# Antibody Fv variants against the 2-oxoglutarate ferredoxin oxidoreductase delta subunit

Target, the bacterial 2-oxoglutarate ferredoxin oxidoreductase delta subunit (residues unprefixed): MEPKVIIDEERCKSCGLCVSVCPKHVLRISDRINLKGYHPVELFDNEGCISCGFCYIICPDRAIVEVRRPEKAQV

Starting Fv (heavy chain H: and light chain L:, each numbered sequentially): VH: QVQLVQSGAEVKKPGASVKVSCKAFGYTFTTQWMHWVRQAPGQGLEWVGWIDPYNGNTNYAQKFQGRVTMTRDTSISTAYMELSRLRSDDTAVYYCARFEQVGEYLEAMVYWGQGTMVTVSS VL: DIQMTQSPSSVSASVGDRVTIACRASQSVSDYLNWYQQRPGKAPQLLIYAADDLHSGVPSRFSGSGSGTDFTLTINSLQPEDFATYYCQQYLPTSYTFGGGTKLEIK

Backbone model:
């Protein structure tokens, strides 16, 4: 229910870099059009996401706002 | 059981090319990136690049740009690494390694092939 | 490219000793850092992921710490099977880099 990847669709410019670095292929460019005329990226398979954060790191437009990860095991 | 089985040792002359294969067993081949890592005798580990077998996308270490080509054949669950214009300092063991989710989050190179020795000598 | 500097390059120690190995990144890698153990003639094996999380089956005498640029692997109370070479590795998607390795030898 809660998305592991938080996307601000209005910042997205459809560059596809996040799609290309997703090792689980859970991101795609959507059919929607944002206010600036771009097709924003969407997380279409939340269950398949492993919260690796690669999409967050690569996004040049800061459209990937947050990647939620499980709490780390205590050391 | 996940297993990565690599092709056998190769002996090559300078200027030649070598193509190493890595056959995957025990998982759906297209769901995980495949990495190639090499290790010269007595030296440390060196990342060569990765291939995403789902779509064929690749990313190579800058040192190998223009000399390495990574491909895959999804019908036989096999990844390939080809290194061209070989030099003596390309002598190394070449490993394929698979990322895997570890614990509840990030990927690491958990499964490694047995290694393929490539010797480049005159 | 992110460079990973590992120190020391070798260390001699006795069974029961405590050993600390350092790894420094040339720029922040957050917690995207793994540690591997490699015994002679074998492929590397994962010890620690995400800087400080032990991989399944790794003894609790191994621990990792750090974030950003400075990372440490600590082995408490060395055992005979711990004499091997240790590598740190950053795994940001734009480059993947191993440290030069630390060989841990019996004194």
């Amino acid at each position: 229910m809660e998305p592991k990847v938080i996307i601000d669709e209005e910042r997205c410019k459809s560059c596809g870099l996040c799609v290309s670095v997703c090792p689980k292929h859970v991101l795609r460019i959507s059919d929607r059009i944002n206010l600036k005329g771009y097709h924003p990226v969407e997380l279409f398979d939340n269950e398949g996401c492993i919260s690796c954060g690669f999409c967050y790191i690569i996004c040049p437009d800061r459209a990937i706002v947050e990647v939620r990860r499980p709490e780390k095991a205590q050391v | 059981q996940v297993q990565l089985v690599q092709s056998g040792a190769e002996v090559k002359k300078p200027g030649a090319s070598v193509k190493v294969s890595c056959k995957a067993f025990g998982y759906t081949f297209t769901t995980q990136w495949m990495h190639w890592v090499r290790q010269a005798p007595g030296q440390g580990l060196e990342w060569v690049g990765w291939i995403d077998p789902y779509n064929g996308n690749t990313n190579y270490a800058q040192k190998f740009q223009g000399r390495v080509t990574m491909t895959r054949d999804t019908s036989i669950s096999t990844a390939y690494m080809e290194l061209s214009r070989l030099r003596s300092d390309d002598t190394a063991v070449y490993y394929c390694a698979r990322f895997e989710q570890v614990g509840e989050y990030l990927e690491a190179m958990v499964y490694w092939g047995q290694g393929t020795m490539v010797t480049v000598s005159s | 490219d992110i460079q990973m500097t590992q120190s020391p390059s070798s260390v001699s120690a006795s069974v029961g000793d405590r050993v600390t190995i350092a790894c420094r990144a040339s720029q922040s890698v957050s917690d995207y850092l793994n540690w591997y153990q490699q015994r002679p003639g074998k492929a590397p094996q994962l010890l620690i992921y995400a800087a400080d999380d032990l991989h399944s089956g790794v003894p609790s005498r191994f621990s990792g710490s750090g974030s950003g640029t400075d990372f440490t692997l600590t082995i408490n109370s060395l055992q005979p099977e711990d004499f091997a070479t240790y590598y740190c590795q950053q795994y940001l998607p734009t480059s993947y880099t191993f440290g030069g390795g630390t060989k841990l030898e019996i004194k």

All structures and outcomes here are computed, so each verdict reflects a predicted interface score and not a measured affinity.

## Step 1: H:T30N

H:T30, in CDR-H1, only grazes target H25. With asparagine in its place the score is about the same, and the starting Fv remains the parent sequence.

H:N30 is just as marginal, which probably explains why either small polar residue will do. Elsewhere, H:Y105 meets target P70 and H:E107 forms a salt bridge with K24, without evident benefit.

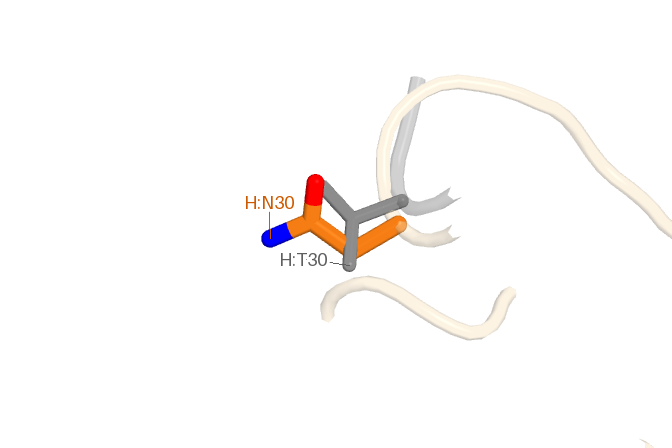
Close-up of H:T30N, with the old side chain gray and the new one orange; target residues, blue in these close-ups, are here too distant to be drawn. These views use one predicted model apiece and draw its polar contacts as dashes; the text counts only contacts that most of the models share.

## Step 2: H:E107L

The glutamate at H:107, in CDR-H3, lies against target P23 and I50. The leucine variant is predicted to bind better and becomes the parent sequence.

H:L107 keeps I50 and trades P23 for F54, while L:Y32 gains a hydrogen bond to target R69. Burying a carboxylate among nonpolar side chains costs hydration, so leucine is likely a better match for this hydrophobic patch.

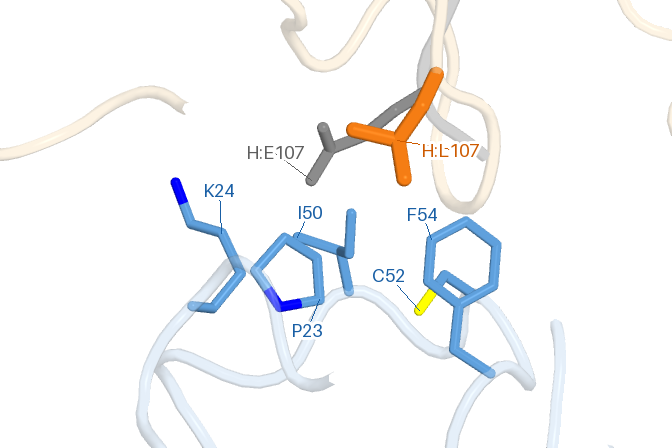
H:E107L with target P23, K24, I50, C52 and F54.

## Step 3: H:L106N

The neighboring H:L106 has no consistent contact with the target. Mutating it to asparagine is predicted to strengthen binding, and the mutation is carried forward.

H:N106 brushes target I50 and R69. Around it, H:Y105 gains a hydrogen bond to the P70 backbone and H:L107 reaches P23, although L:Y32 loses its bond to R69. A polar residue may suit this loosely engaged position and let the loop seat its neighbors better.

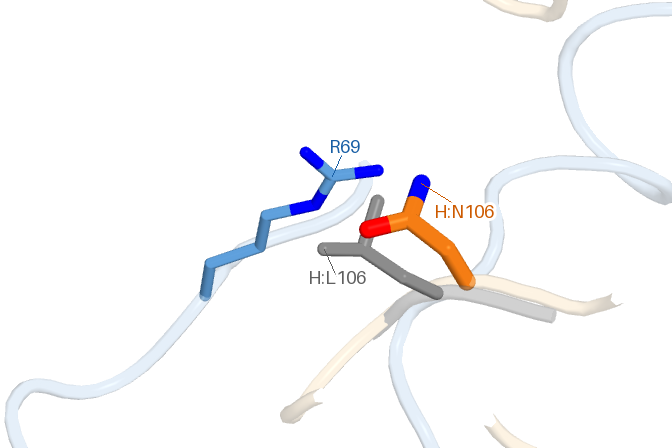
H:L106N beside target R69.

## Step 4: H:E104Y

In the parent sequence, H:E104 of CDR-H3 rests against target K72. Tyrosine here performs about equally in silico and is not kept.

H:Y104 lies against the same lysine. The contact seems to depend little on a negative charge, and an aromatic ring finds no new partner.

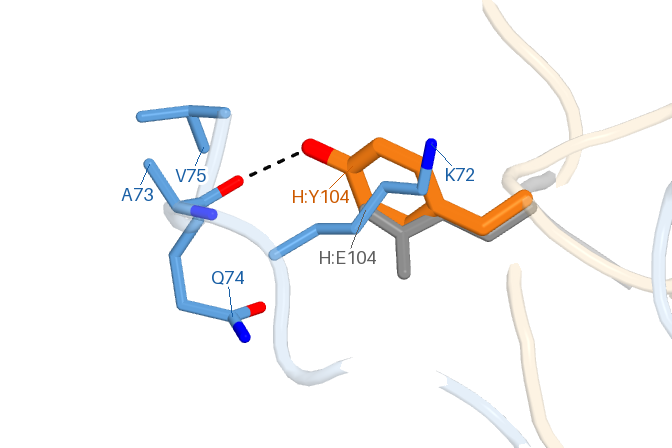
H:E104Y with target K72, A73, Q74 and V75.

## Step 5: L:Y32W

L:Y32, in CDR-L1, hydrogen bonds to the backbone of target C52 and sits against C52, F54 and I57. The tryptophan variant is inferior by the score, so tyrosine stays.

L:W32 covers the same residues and adds G53, but the hydrogen bond disappears and L:L92 loses touch with I57. The larger ring apparently cannot make up for a well-placed hydroxyl.

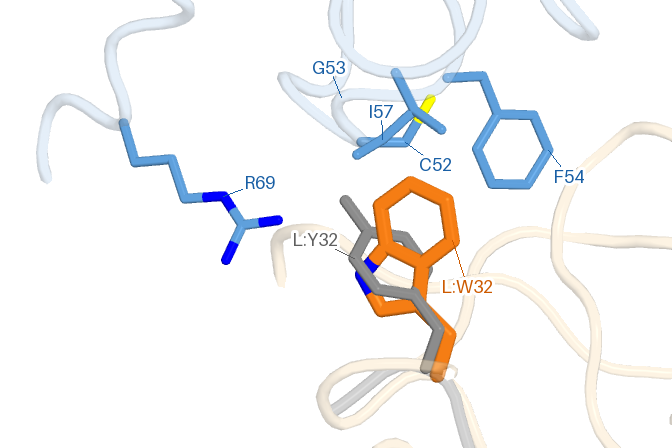
L:Y32W among target C52, G53, F54, I57 and R69.

## Step 6: L:P93V

L:P93, in CDR-L3, nestles against the helical target residues V21, F54 and I57. Valine at this position underperforms in silico and is set aside.

L:V93 retains those partners and also reaches I58, so the contacts do not explain the result. One possibility is that proline's restricted backbone holds the loop in a useful shape.

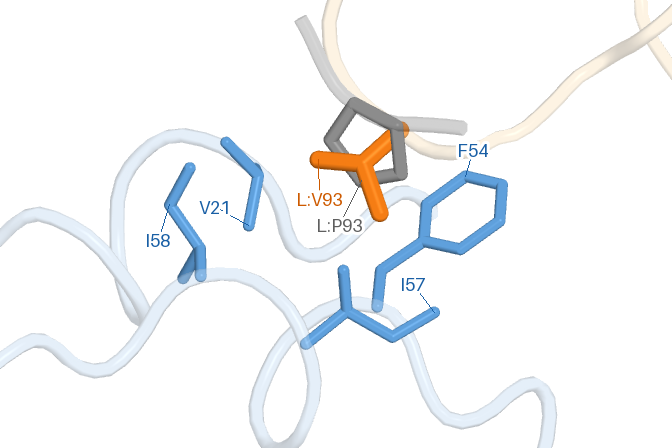
L:P93V with target V21, F54, I57 and I58.

## Step 7: H:Q101F

H:Q101, in CDR-H3, leans on target I50. With phenylalanine there, the Fv is predicted to bind far worse, and the parent sequence stands.

H:F101 still touches I50, while H:D52 in CDR-H2 loses its close packing with target H25. That change alone hardly accounts for so large a drop. A bulky, rigid ring may fit poorly here and shift how the heavy chain meets the target.

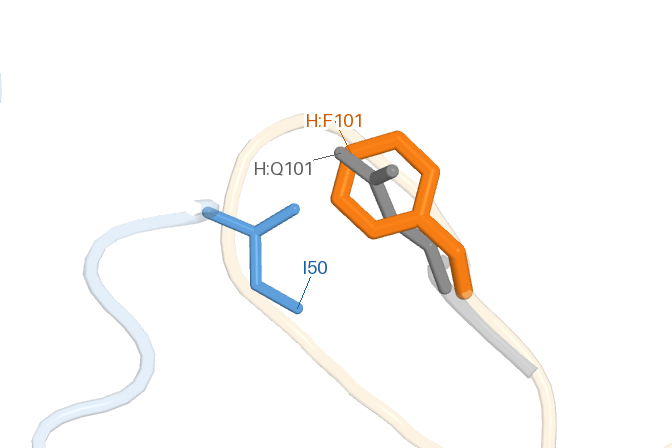
H:Q101F beside target I50.

## Step 8: H:T31V

H:T31 of CDR-H1 makes only glancing contact with target P23. Valine leaves predicted binding essentially unchanged, so threonine is retained.

H:V31 skims P23 in the same way. The side chains are similar in shape, and exchanging a hydroxyl for a methyl probably matters little at the rim of the interface.

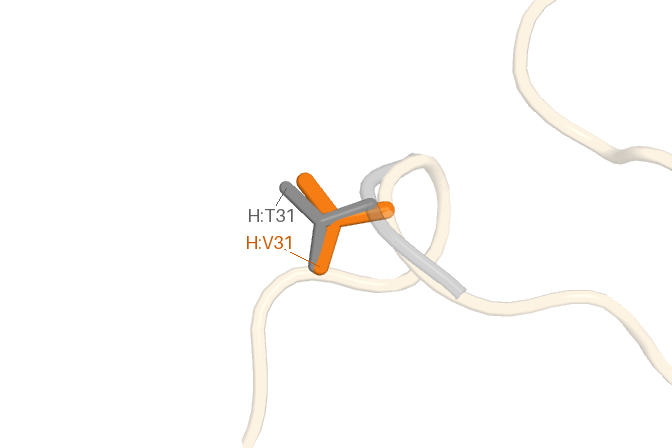
H:T31V, with no target residue near enough to be drawn.

## Step 9: L:L92G

The leucine at L:92, in CDR-L3, contacts target I57, and mutation to glycine removes its side chain. This variant outperforms the parent sequence in silico and replaces it.

L:G92 has only a faint contact with target F54. However, L:D31 now forms a salt bridge with R69 and L:P93 extends to I58, while H:L107 lets go of P23. The benefit is probably indirect, with less bulk or a more permissive backbone letting the light-chain loops settle against the target.

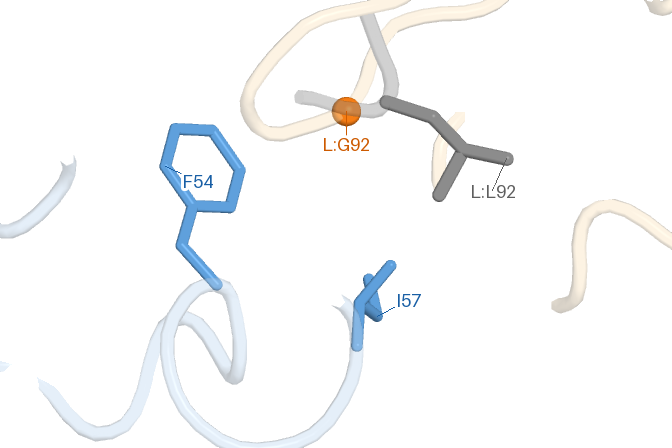
L:L92G with target F54 and I57.

## Step 10: H:Q101D

H:Q101 still lies against target I50 when it is changed to the shorter, acidic aspartate. The variant is level with the parent sequence by the score and is not adopted.

H:D101 keeps I50 and adds a salt bridge to target K24. The cost of partly desolvating the charges may cancel their attraction, as often happens near a protein surface.

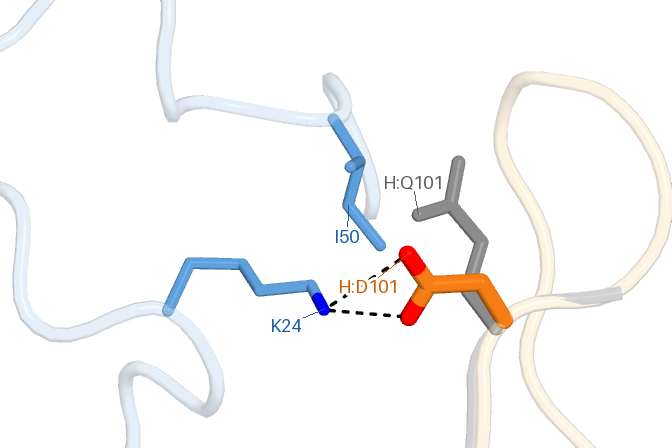
H:Q101D with target K24 and I50.

## Step 11: H:Q101E

Glutamate puts a negative charge on a side chain of nearly the same shape as H:Q101, the neighbor of target I50. Predicted binding hardly moves, and glutamine stays.

H:E101 also touches I50 and pairs with K24. Together with steps 7 and 10, this suggests that the position accepts modestly sized polar residues, neutral or acidic, much more readily than a phenyl ring.

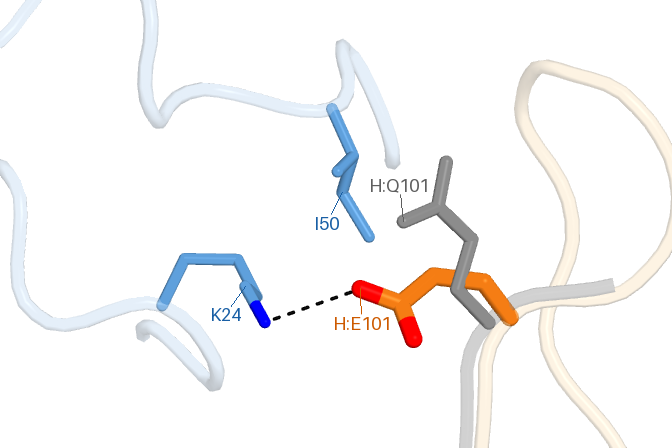
H:Q101E with target K24 and I50.

## Step 12: H:W33Y

The indole of H:W33, in CDR-H1, spans target V21, P23 and F54. Replacing it with tyrosine is predicted to weaken binding greatly, and the mutation is dropped.

H:Y33 holds P23 and hydrogen bonds to the S20 backbone, but no longer reaches V21 or F54. H:F99 and L:Y32 also lose F54, and H:L107 exchanges C52 for P23. The broad indole likely organizes the hydrophobic cluster around F54, a role that the new hydrogen bond does not fill.

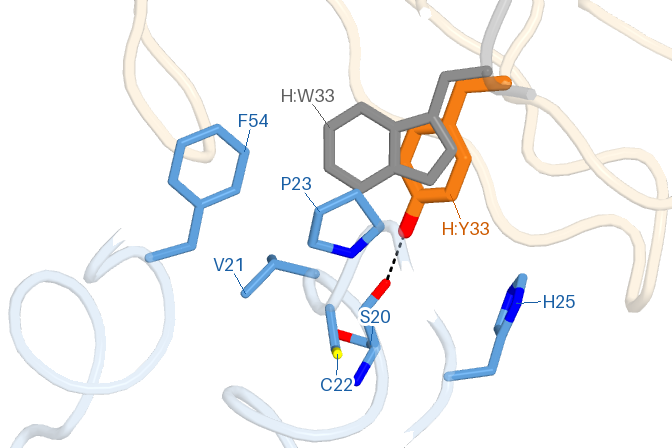
H:W33Y among target S20, V21, C22, P23, H25 and F54.

## Step 13: L:G92I

L:G92, which just brushes target F54, is changed to the β-branched isoleucine. By the score the result is inferior, so glycine remains.

L:I92 contacts I57 as leucine did, while H:L107 regains P23 and L:Y32 closes against C52. However, the L:D31 salt bridge to R69 breaks, L:P93 leaves I58 and H:W33 leaves F54. This largely reverses step 9 and supports the idea that a bulky aliphatic residue here displaces more useful interactions.

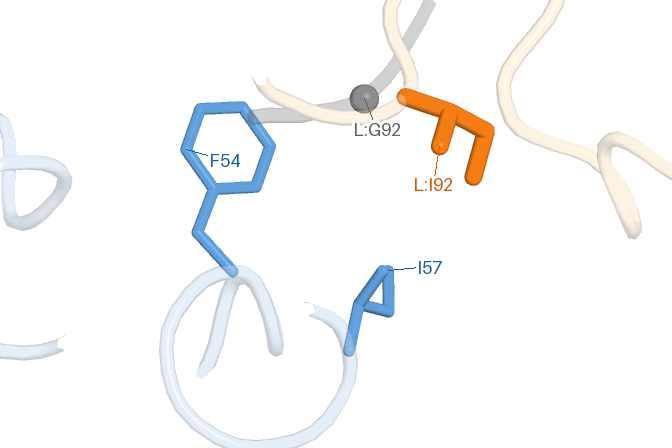
L:G92I with target F54 and I57.

## Step 14: H:N106D

H:N106 lightly touches target I50 and R69, and aspartate is its charged counterpart. The two perform comparably in silico, leaving the parent sequence as it is.

H:D106 forms a salt bridge with R69 while L:D31 loses its own. The arginine seems simply to switch partners, with no net gain.

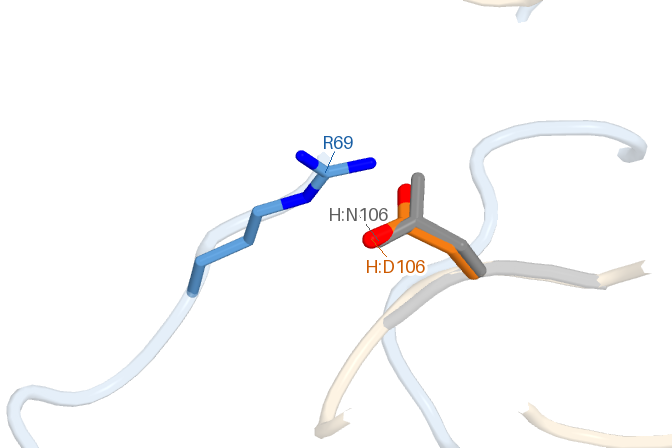
H:N106D beside target R69.

## Step 15: H:M109L

H:M109, toward the base of CDR-H3, makes no lasting contact with the target. Leucine is predicted to bind about as well and is not carried forward.

H:L109 likewise stays clear of the target, so this conservative hydrophobic exchange probably leaves the binding surface undisturbed.

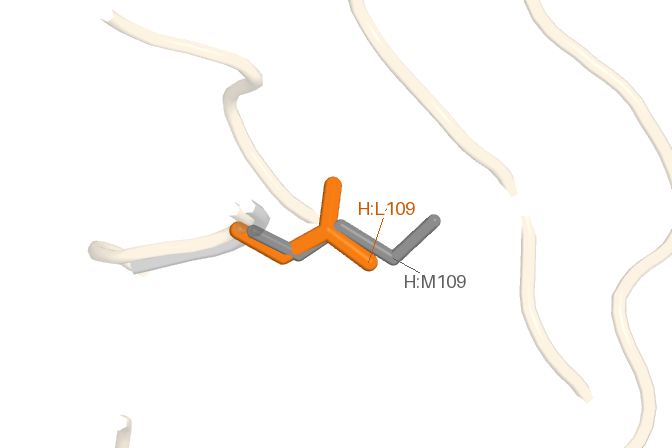
H:M109L, with no target residue close enough to be shown.

## The resulting design: H:L106N/H:E107L/L:L92G

The best design of the series carries the mutations from steps 2, 3 and 9: VH: QVQLVQSGAEVKKPGASVKVSCKAFGYTFTTQWMHWVRQAPGQGLEWVGWIDPYNGNTNYAQKFQGRVTMTRDTSISTAYMELSRLRSDDTAVYYCARFEQVGEYNLAMVYWGQGTMVTVSS VL: DIQMTQSPSSVSASVGDRVTIACRASQSVSDYLNWYQQRPGKAPQLLIYAADDLHSGVPSRFSGSGSGTDFTLTINSLQPEDFATYYCQQYGPTSYTFGGGTKLEIK

It is predicted to bind far better than the starting Fv, and its interface is modelled with confidence.

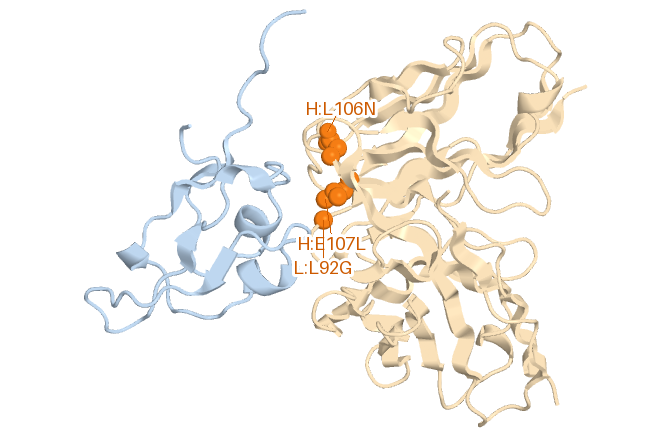
The whole final complex, with the target pale blue, the binder pale orange and the side chains that differ from the start as orange spheres.

## What this target wants from a binder

The predictions favor close hydrophobic coverage of target F54 and the nearby V21, P23, I50 and I57. Tryptophan is strongly preferred to tyrosine at H:33, leucine to glutamate more moderately at H:107, and proline to valine at L:93. At L:32 they favor tyrosine, which combines ring contacts with a hydrogen bond to the C52 backbone. H:F99 and L:Y91 also meet F54, though neither is varied here.

Around that core, H:D52 and H:Y54 engage target H25, H:Y105 lies along R69 and bonds to the P70 backbone, and L:D31 pairs with R69. These modelled contacts are also untested by mutation. Positions with little direct contact matter too: the predictions favor glycine at L:92 and a small polar residue, asparagine or aspartate, at H:106. At H:101, beside target I50, glutamine, glutamate and aspartate serve about equally.

The mutations most disfavored in silico are H:W33Y and H:Q101F, and bulky aliphatic side chains at L:92 are also best avoided. New salt bridges from H:101 or H:106 bring no predicted gain, nor do the exchanges tried at H:30, H:31, H:104 and H:109.